User: The target is an acylphosphatase-like domain-containing protein from Bacteroidota. Where does this 72-residue minibinder sit on it?

Target sequence: MRTAIKIIISLDARHTGFRFYALKKGRELGIVGNISYYGDTGGIVIHAEGKDSVLQQYVNILRQGTPYSKVISIMTIPDRMLNCVYFEIMPTLIPVPGSQIKKTRSISFKIGFFGL

Starting binder: DDDTLLWGEADIDVRYKDGSFIEIDAFIEEDKNGEVTATINVYISEDNPDEDKLIGIAYRRALKLFLKKKAQ

In silico complex, binder last:
């Protein structure tokens, strides 16, 4: 049975790569949804859709943290099914309405050595 | 474990009094084959003359963290 949850995470530090770690792990499990920083506190919010057992496995993986990120707290609550197609990092969620995103772009490239 | 990859990250989020913003994510990772890639995501409410400068800052911050971790 597919369902949706919101995962709210407090970390000991920002800029440790946790959003990208969470993205990779979620994609490996077939989870869809989105990941953002929440406000200016350095907290992370995830909207995750998938099979309930898979979502539970995902939360357990995230709770463990990484060598670079200690999870101070993690909470899950039910969320509305949005029928997402991908799992993506989204811009920081700002609670007060502001300017809308006009443009997004993504640039990926290899960082190579000279041909040794 | 084979899922423990080296990575570096930066997030630059500039908000202005008029409600406009620019946010830049930079992420650098090395996969299990030793290939290193960078990803830069730009989220913008309107054109910003500092966009390229901010991209450079985010990239250099992520790269610095990546190289620091790789040296450990």
């Amino acid at each position: 049975m597919r369902t949706a949850i919101k995962i709210i995470i407090s970390l000991d530090a920002r800029h440790t790569g946790f959003r990208f770690y969470a993205l990779k792990k979620g994609r490996e499990l077939g989870i869809v949804g989105n990941i953002s920083y929440y406000g200016d506190t350095g907290g992370i919010v995830i909207h995750a859709e998938g099979k309930d057992s898979v979502l539970q496995q995902y939360v357990n993986i995230l709770r463990q943290g990484t060598p670079y990120s200690k999870v101070i707290s993690i909470m899950t609550i039910p969320d509305r099914m949005l029928n997402c197609v991908y799992f993506e990092i989204m811009p920081t969620l700002i609670p007060v309405p502001g300017s809308q995103i006009k443009k997004t772009r993504s640039i990926s490239f290899k960082i190579g050595f000279f041909g040794l | 474990d084979d899922d423990t990859l080296l990575w570096g990250e930066a997030d630059i989020d500039v908000r202005y009094k008029d409600g406009s913003f620019i946010e830049i994510d930079a992420f650098i990772e090395e996969d299990k084959n030793g290939e290193v890639t960078a990803t830069i995501n730009v989220y913008i409410s309107e054109d910003n003359p500092d966009e390229d400068k901010l991209i450079g800052i985010a990239y250099r911050r992520a790269l610095k963290l990546f190289l620091k971790k790789k040296a450990q």

Expert: The site has two main parts. The binder's third strand pairs, backbone to backbone, with target residues K102 to I111. Its first two strands cover a patch that includes the target's H15, G17, R19, F20 and Y37, and also reach the loop around P91. All structures and outcomes here are computed predictions, and none comes from an assay. Each candidate is compared with the parent, meaning the best design so far.

User: What does F27→S do?

Expert: F27, in the binder's second strand, rests against the target's F20. The candidate ranks lower, so the starting design remains the parent. The serine variant cannot be placed reliably on the target, leaving no new contacts to read. Serine may be too short to cover the F20 ring.

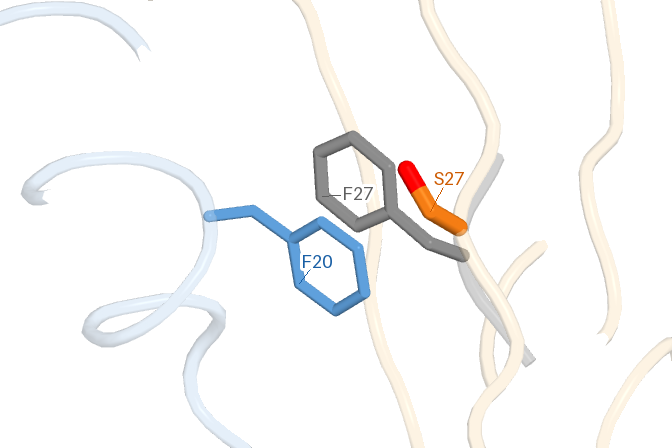
The F27→S swap beside target F20, with the old side chain gray, the new one orange and the target blue. These views use one predicted model apiece and draw its polar contacts as dashes; the description keeps to bonds found in a majority of the models.

User: What about L6→I together with D13→L?

Expert: The binder's L6, in a loop, only grazes target Y68, and its D13, in the first strand, just brushes target T92. This pair ranks higher and becomes the parent. I6 makes no consistent target contact, while L13 settles against T92. Elsewhere, binder L5 meets target P67, and binder R15 forms a salt bridge with target D40. This comparison alone cannot divide the credit between the swaps.

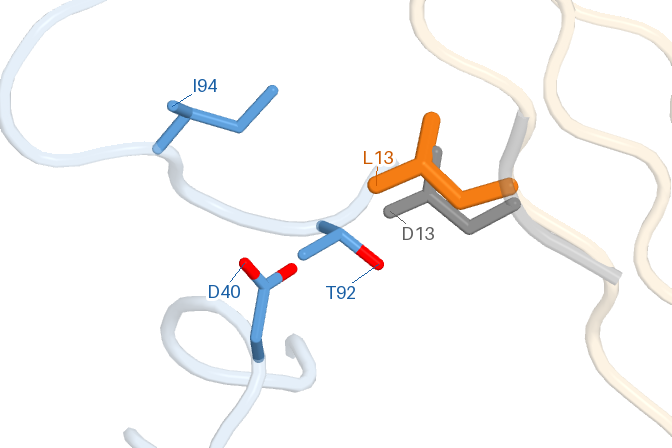
The D13→L swap with target D40, T92 and I94.

User: How does I40→W fare?

Expert: Binder I40, in the third strand, shares backbone hydrogen bonding with target I107 and leans on F109. Tryptophan ranks lower and is dropped. It keeps those interactions and adds packing against I107, though binder L5 loses target P67. Such a large ring may fit awkwardly beside the paired strands, even while touching more of the target.

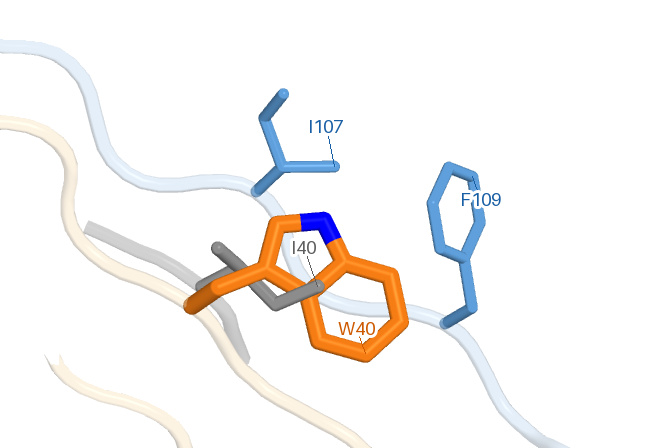
The I40→W swap with target I107 and F109.

User: And Y43→I, further along that strand?

Expert: The binder's Y43 lies against target P91, I101 and T104. With isoleucine the design ranks lower, so tyrosine stays. I43 reaches the same residues, but other contacts disappear, including binder L13 with target T92 and binder F21 with target Q100. The broad ring probably supports this stretch of target loop better than a compact, branched side chain.

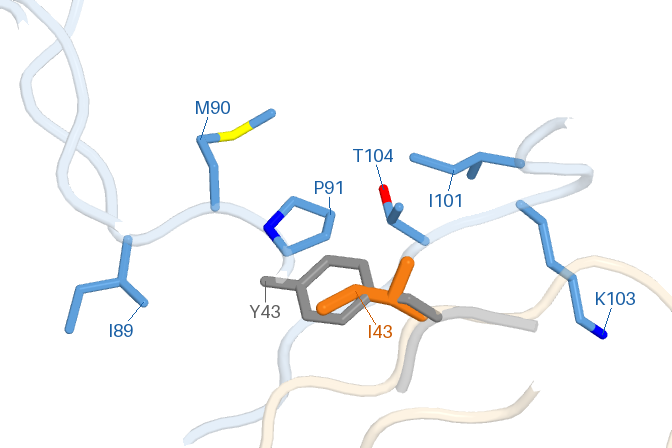
The Y43→I swap among target residues including P91, I101 and T104.

User: What happens with F27→Q?

Expert: In this parent, binder F27 touches target R19, F20 and I89. The ranking is about the same, and the parent is kept. Q27 still lies against F20, though it gives up the others. Taken with the serine result, this suggests that reaching F20 matters more than having an aromatic ring.

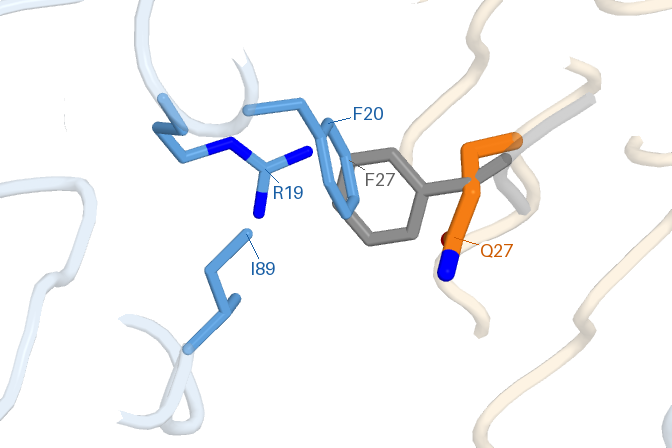
The F27→Q swap with target R19, F20 and I89.

User: Where does W7→I land?

Expert: W7, in the binder's first strand, hydrogen-bonds to the backbone of target G17 and contacts G17, F20 and Y21. The candidate comes out roughly level, so W7 stays. Isoleucine retains only the F20 contact, while binder L13 picks up target I94. A smaller hydrophobic side chain seems adequate in this parent.

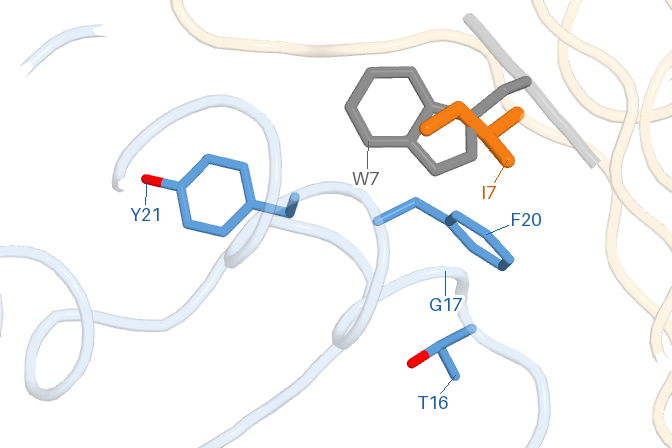
The W7→I swap with target T16, G17, F20 and Y21.

User: What is the effect of A38→L?

Expert: Binder A38, in the third strand, pairs with the backbone of target F109 and tucks against F109 and I111. Leucine ranks lower and is not carried forward. Its local partners are unchanged, but more distant contacts go, including the salt bridge from binder R15 to target D40. Extra bulk in a space suited to a methyl group may shift how the binder sits.

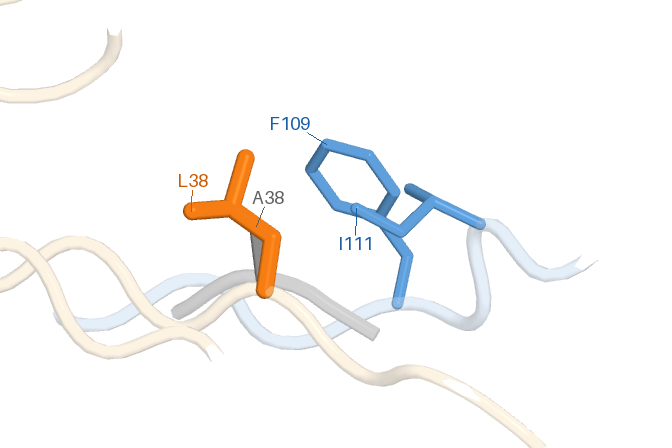
The A38→L swap with target F109 and I111.

User: How about E29→L?

Expert: E29, in the binder's second strand, sits against target F20. The ranking hardly moves, and the parent stands. L29 touches F20 too. Leucine is generally a good neighbour for an aromatic ring, but the carbon portion of glutamate may already supply what this spot can use.

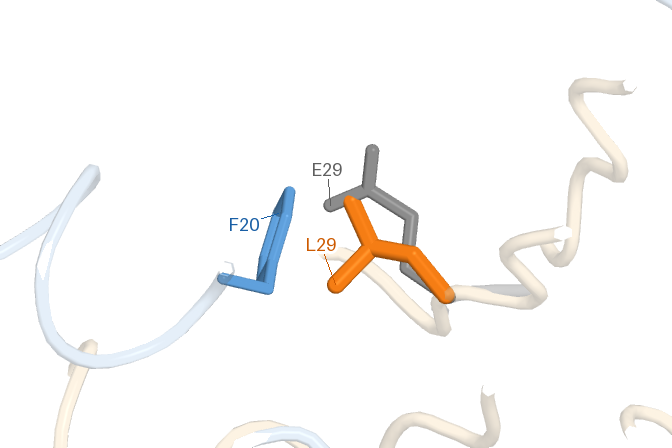
The E29→L swap beside target F20.

User: What do D3→E and A38→E do together?

Expert: Binder D3, in the opening loop, has no lasting target contact in this parent, while A38 nestles against target F109 and I111. The combination ranks lower, and neither swap is kept. E3 likewise finds no regular partner. E38 keeps the backbone pairing and the I111 contact but no longer packs against F109. A charge beside these hydrophobic residues is a plausible cause, as is the added size, although the swap at position 3 cannot be ruled out.

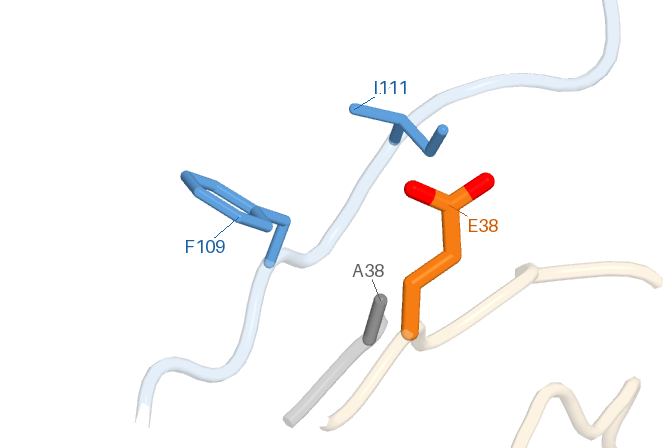
The A38→E swap with target F109 and I111.

User: What comes of E9→L?

Expert: E9, in the binder's first strand, forms a salt bridge with target R19 and hydrogen-bonds to H15, Y37 and the backbone of G17. Leucine ranks about even with the parent, which stays in place. Those polar links give way to packing against target H15 and F20. The new packing, along with no longer having to strip water from a charge, may offset their loss.

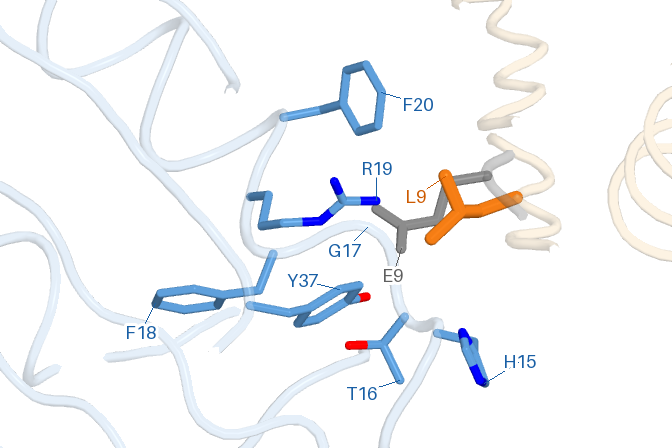
The E9→L swap among target residues including H15, G17, R19, F20 and Y37.

User: And Y43→V?

Expert: This again replaces the binder ring that meets target P91, I101 and T104. The candidate ranks lower, leaving the parent unchanged. Valine touches the same residues, but the binder's contacts with target T92 and Q100 thin out as they do with isoleucine, and binder D47 loses its salt bridge to target K103. Hydrophobic character alone apparently does not replace tyrosine's size and shape.

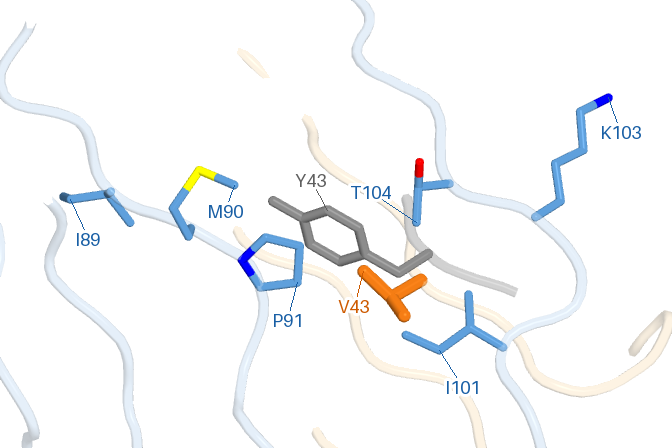
The Y43→V swap among target residues including P91, I101, K103 and T104.

User: How does Y43→G with D47→E compare?

Expert: Binder Y43 spans target P91, I101 and T104, and D47, in the following binder loop, pairs with the charge of target K103. Together the swaps rank lower and are set aside. G43 only skims P91, K103 and T104, and E47 makes just a glancing contact with K103. Removing the ring fits the other results at position 43, but the lost salt bridge could contribute too.

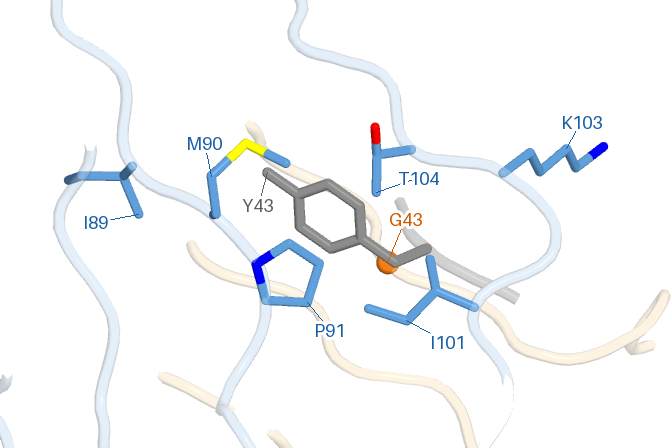
The Y43→G swap among target residues including P91, I101, K103 and T104.

User: What about L13→D?

Expert: Binder L13 rests on target T92, and this swap restores the starting residue while keeping I6. It ranks higher and becomes the parent. D13 scarcely reaches T92, but binder L5 and W7 gain backbone hydrogen bonds to target Y68, and W7 also meets target T66. Aspartate may suit a position left largely open to water. The new parent differs from the start only by L6→I, so that swap appears to account for the earlier gain, perhaps by shaping the binder's opening loop.

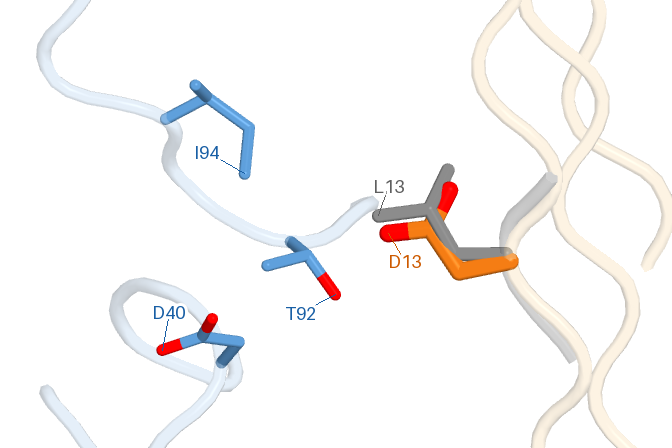
The L13→D swap with target D40, T92 and I94.

User: What does D11→Q do?

Expert: D11, in the binder's first strand, lies against target H15 and Y37. Glutamine ranks higher and is carried forward. Q11 has the same partners, but around it binder E9 gains a hydrogen bond to H15, binder W7 meets target G17, and binder T39 meets target F20. A longer, neutral side chain may ease the crowding of negative charge beside E9 and help the sheet settle.

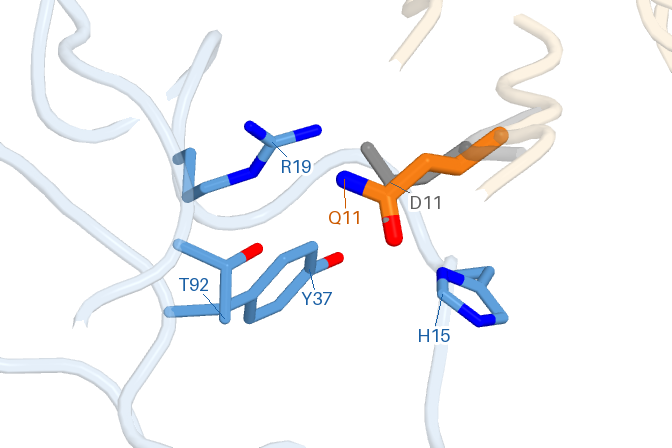
The D11→Q swap with target H15, R19, Y37 and T92.

User: How does W7→Q fare?

Expert: Binder W7 now lies against target G17, Y21, T66 and Y68, with hydrogen bonds to the T16 backbone and, through its own backbone, to Y68. This candidate ranks far lower, so W7 is retained. Q7 only brushes T16, G17 and Y68, and binder D25 and T39 both lose target F20. Since isoleucine is tolerated, albeit in an earlier parent, the position probably needs hydrophobic surface more than tryptophan specifically.

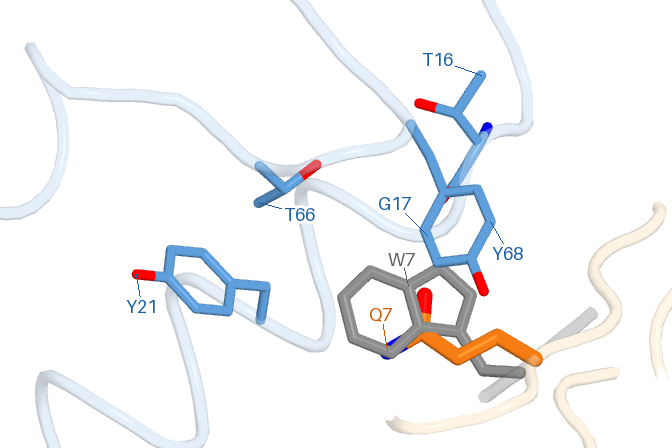
The W7→Q swap with target T16, G17, Y21, T66 and Y68.

User: And E9→K with S45→M?

Expert: Binder E9 bridges to target R19 and hydrogen-bonds with H15, G17 and Y37, while S45, in a binder loop, lightly touches target Q100, I101 and K102. The pair ranks far lower, and the parent stays. No dependable arrangement of the complex emerges, so the new contacts are unknown. Repulsion between lysine and R19 would explain why neutral leucine is tolerated at position 9 and this candidate is not, but methionine's share cannot be separated.

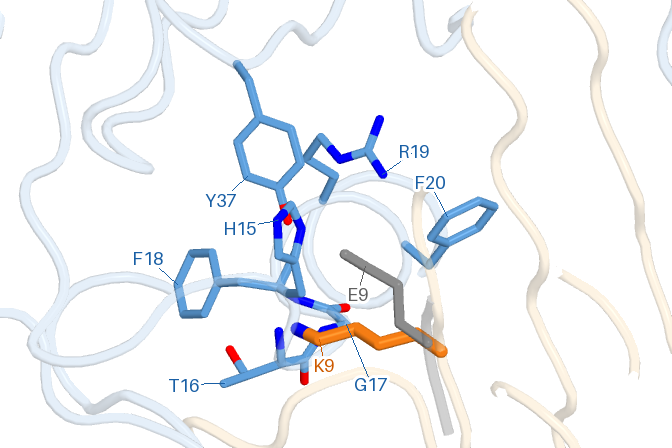
The E9→K swap, laid onto the parent's pose, among target residues including H15, G17, R19 and Y37.

User: Which design ranks highest overall?

Expert: The one carrying L6→I and D11→Q. It ranks far higher than the start, and its interface is predicted with confidence.

Its sequence: DDDTLIWGEAQIDVRYKDGSFIEIDAFIEEDKNGEVTATINVYISEDNPDEDKLIGIAYRRALKLFLKKKAQ

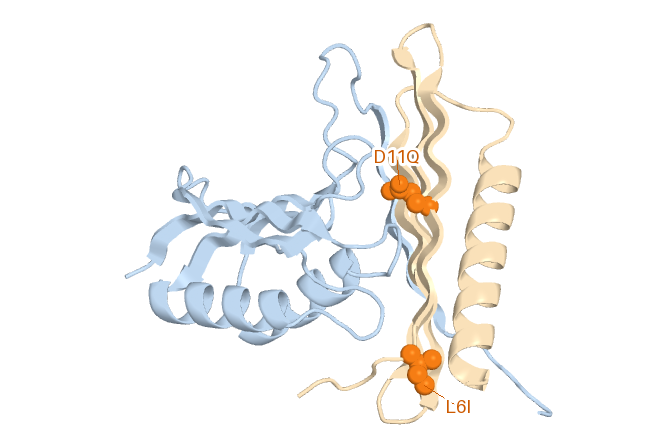
The whole final complex, with the target pale blue, the binder pale orange and the side chains that differ from the start as orange spheres.

User: So what does this target want from a binder?

Expert: The predictions favor a binder strand, residues 36 to 44, paired with the target's K102 to I111 and carrying side chains of the fitting size. That means a small alanine at 38, isoleucine over tryptophan at 40, and tyrosine's broad ring at 43 against target P91 and T104.

Over the other patch, they favor a hydrophobic residue at binder position 7 and a side chain at 27 long enough to reach target F20, whether phenylalanine or glutamine. Binder position 9 accepts glutamate or leucine near target R19, and position 11 does better with glutamine than aspartate. Isoleucine at 6 and aspartate at 13 are preferred despite little direct contact.

For predicted binding, avoid extra bulk at 38 or 40, smaller side chains at 43, serine at 27 and glutamine at 7. A negative charge at 38 and a positive one at 9 also look unfavorable, though each appears only alongside another swap.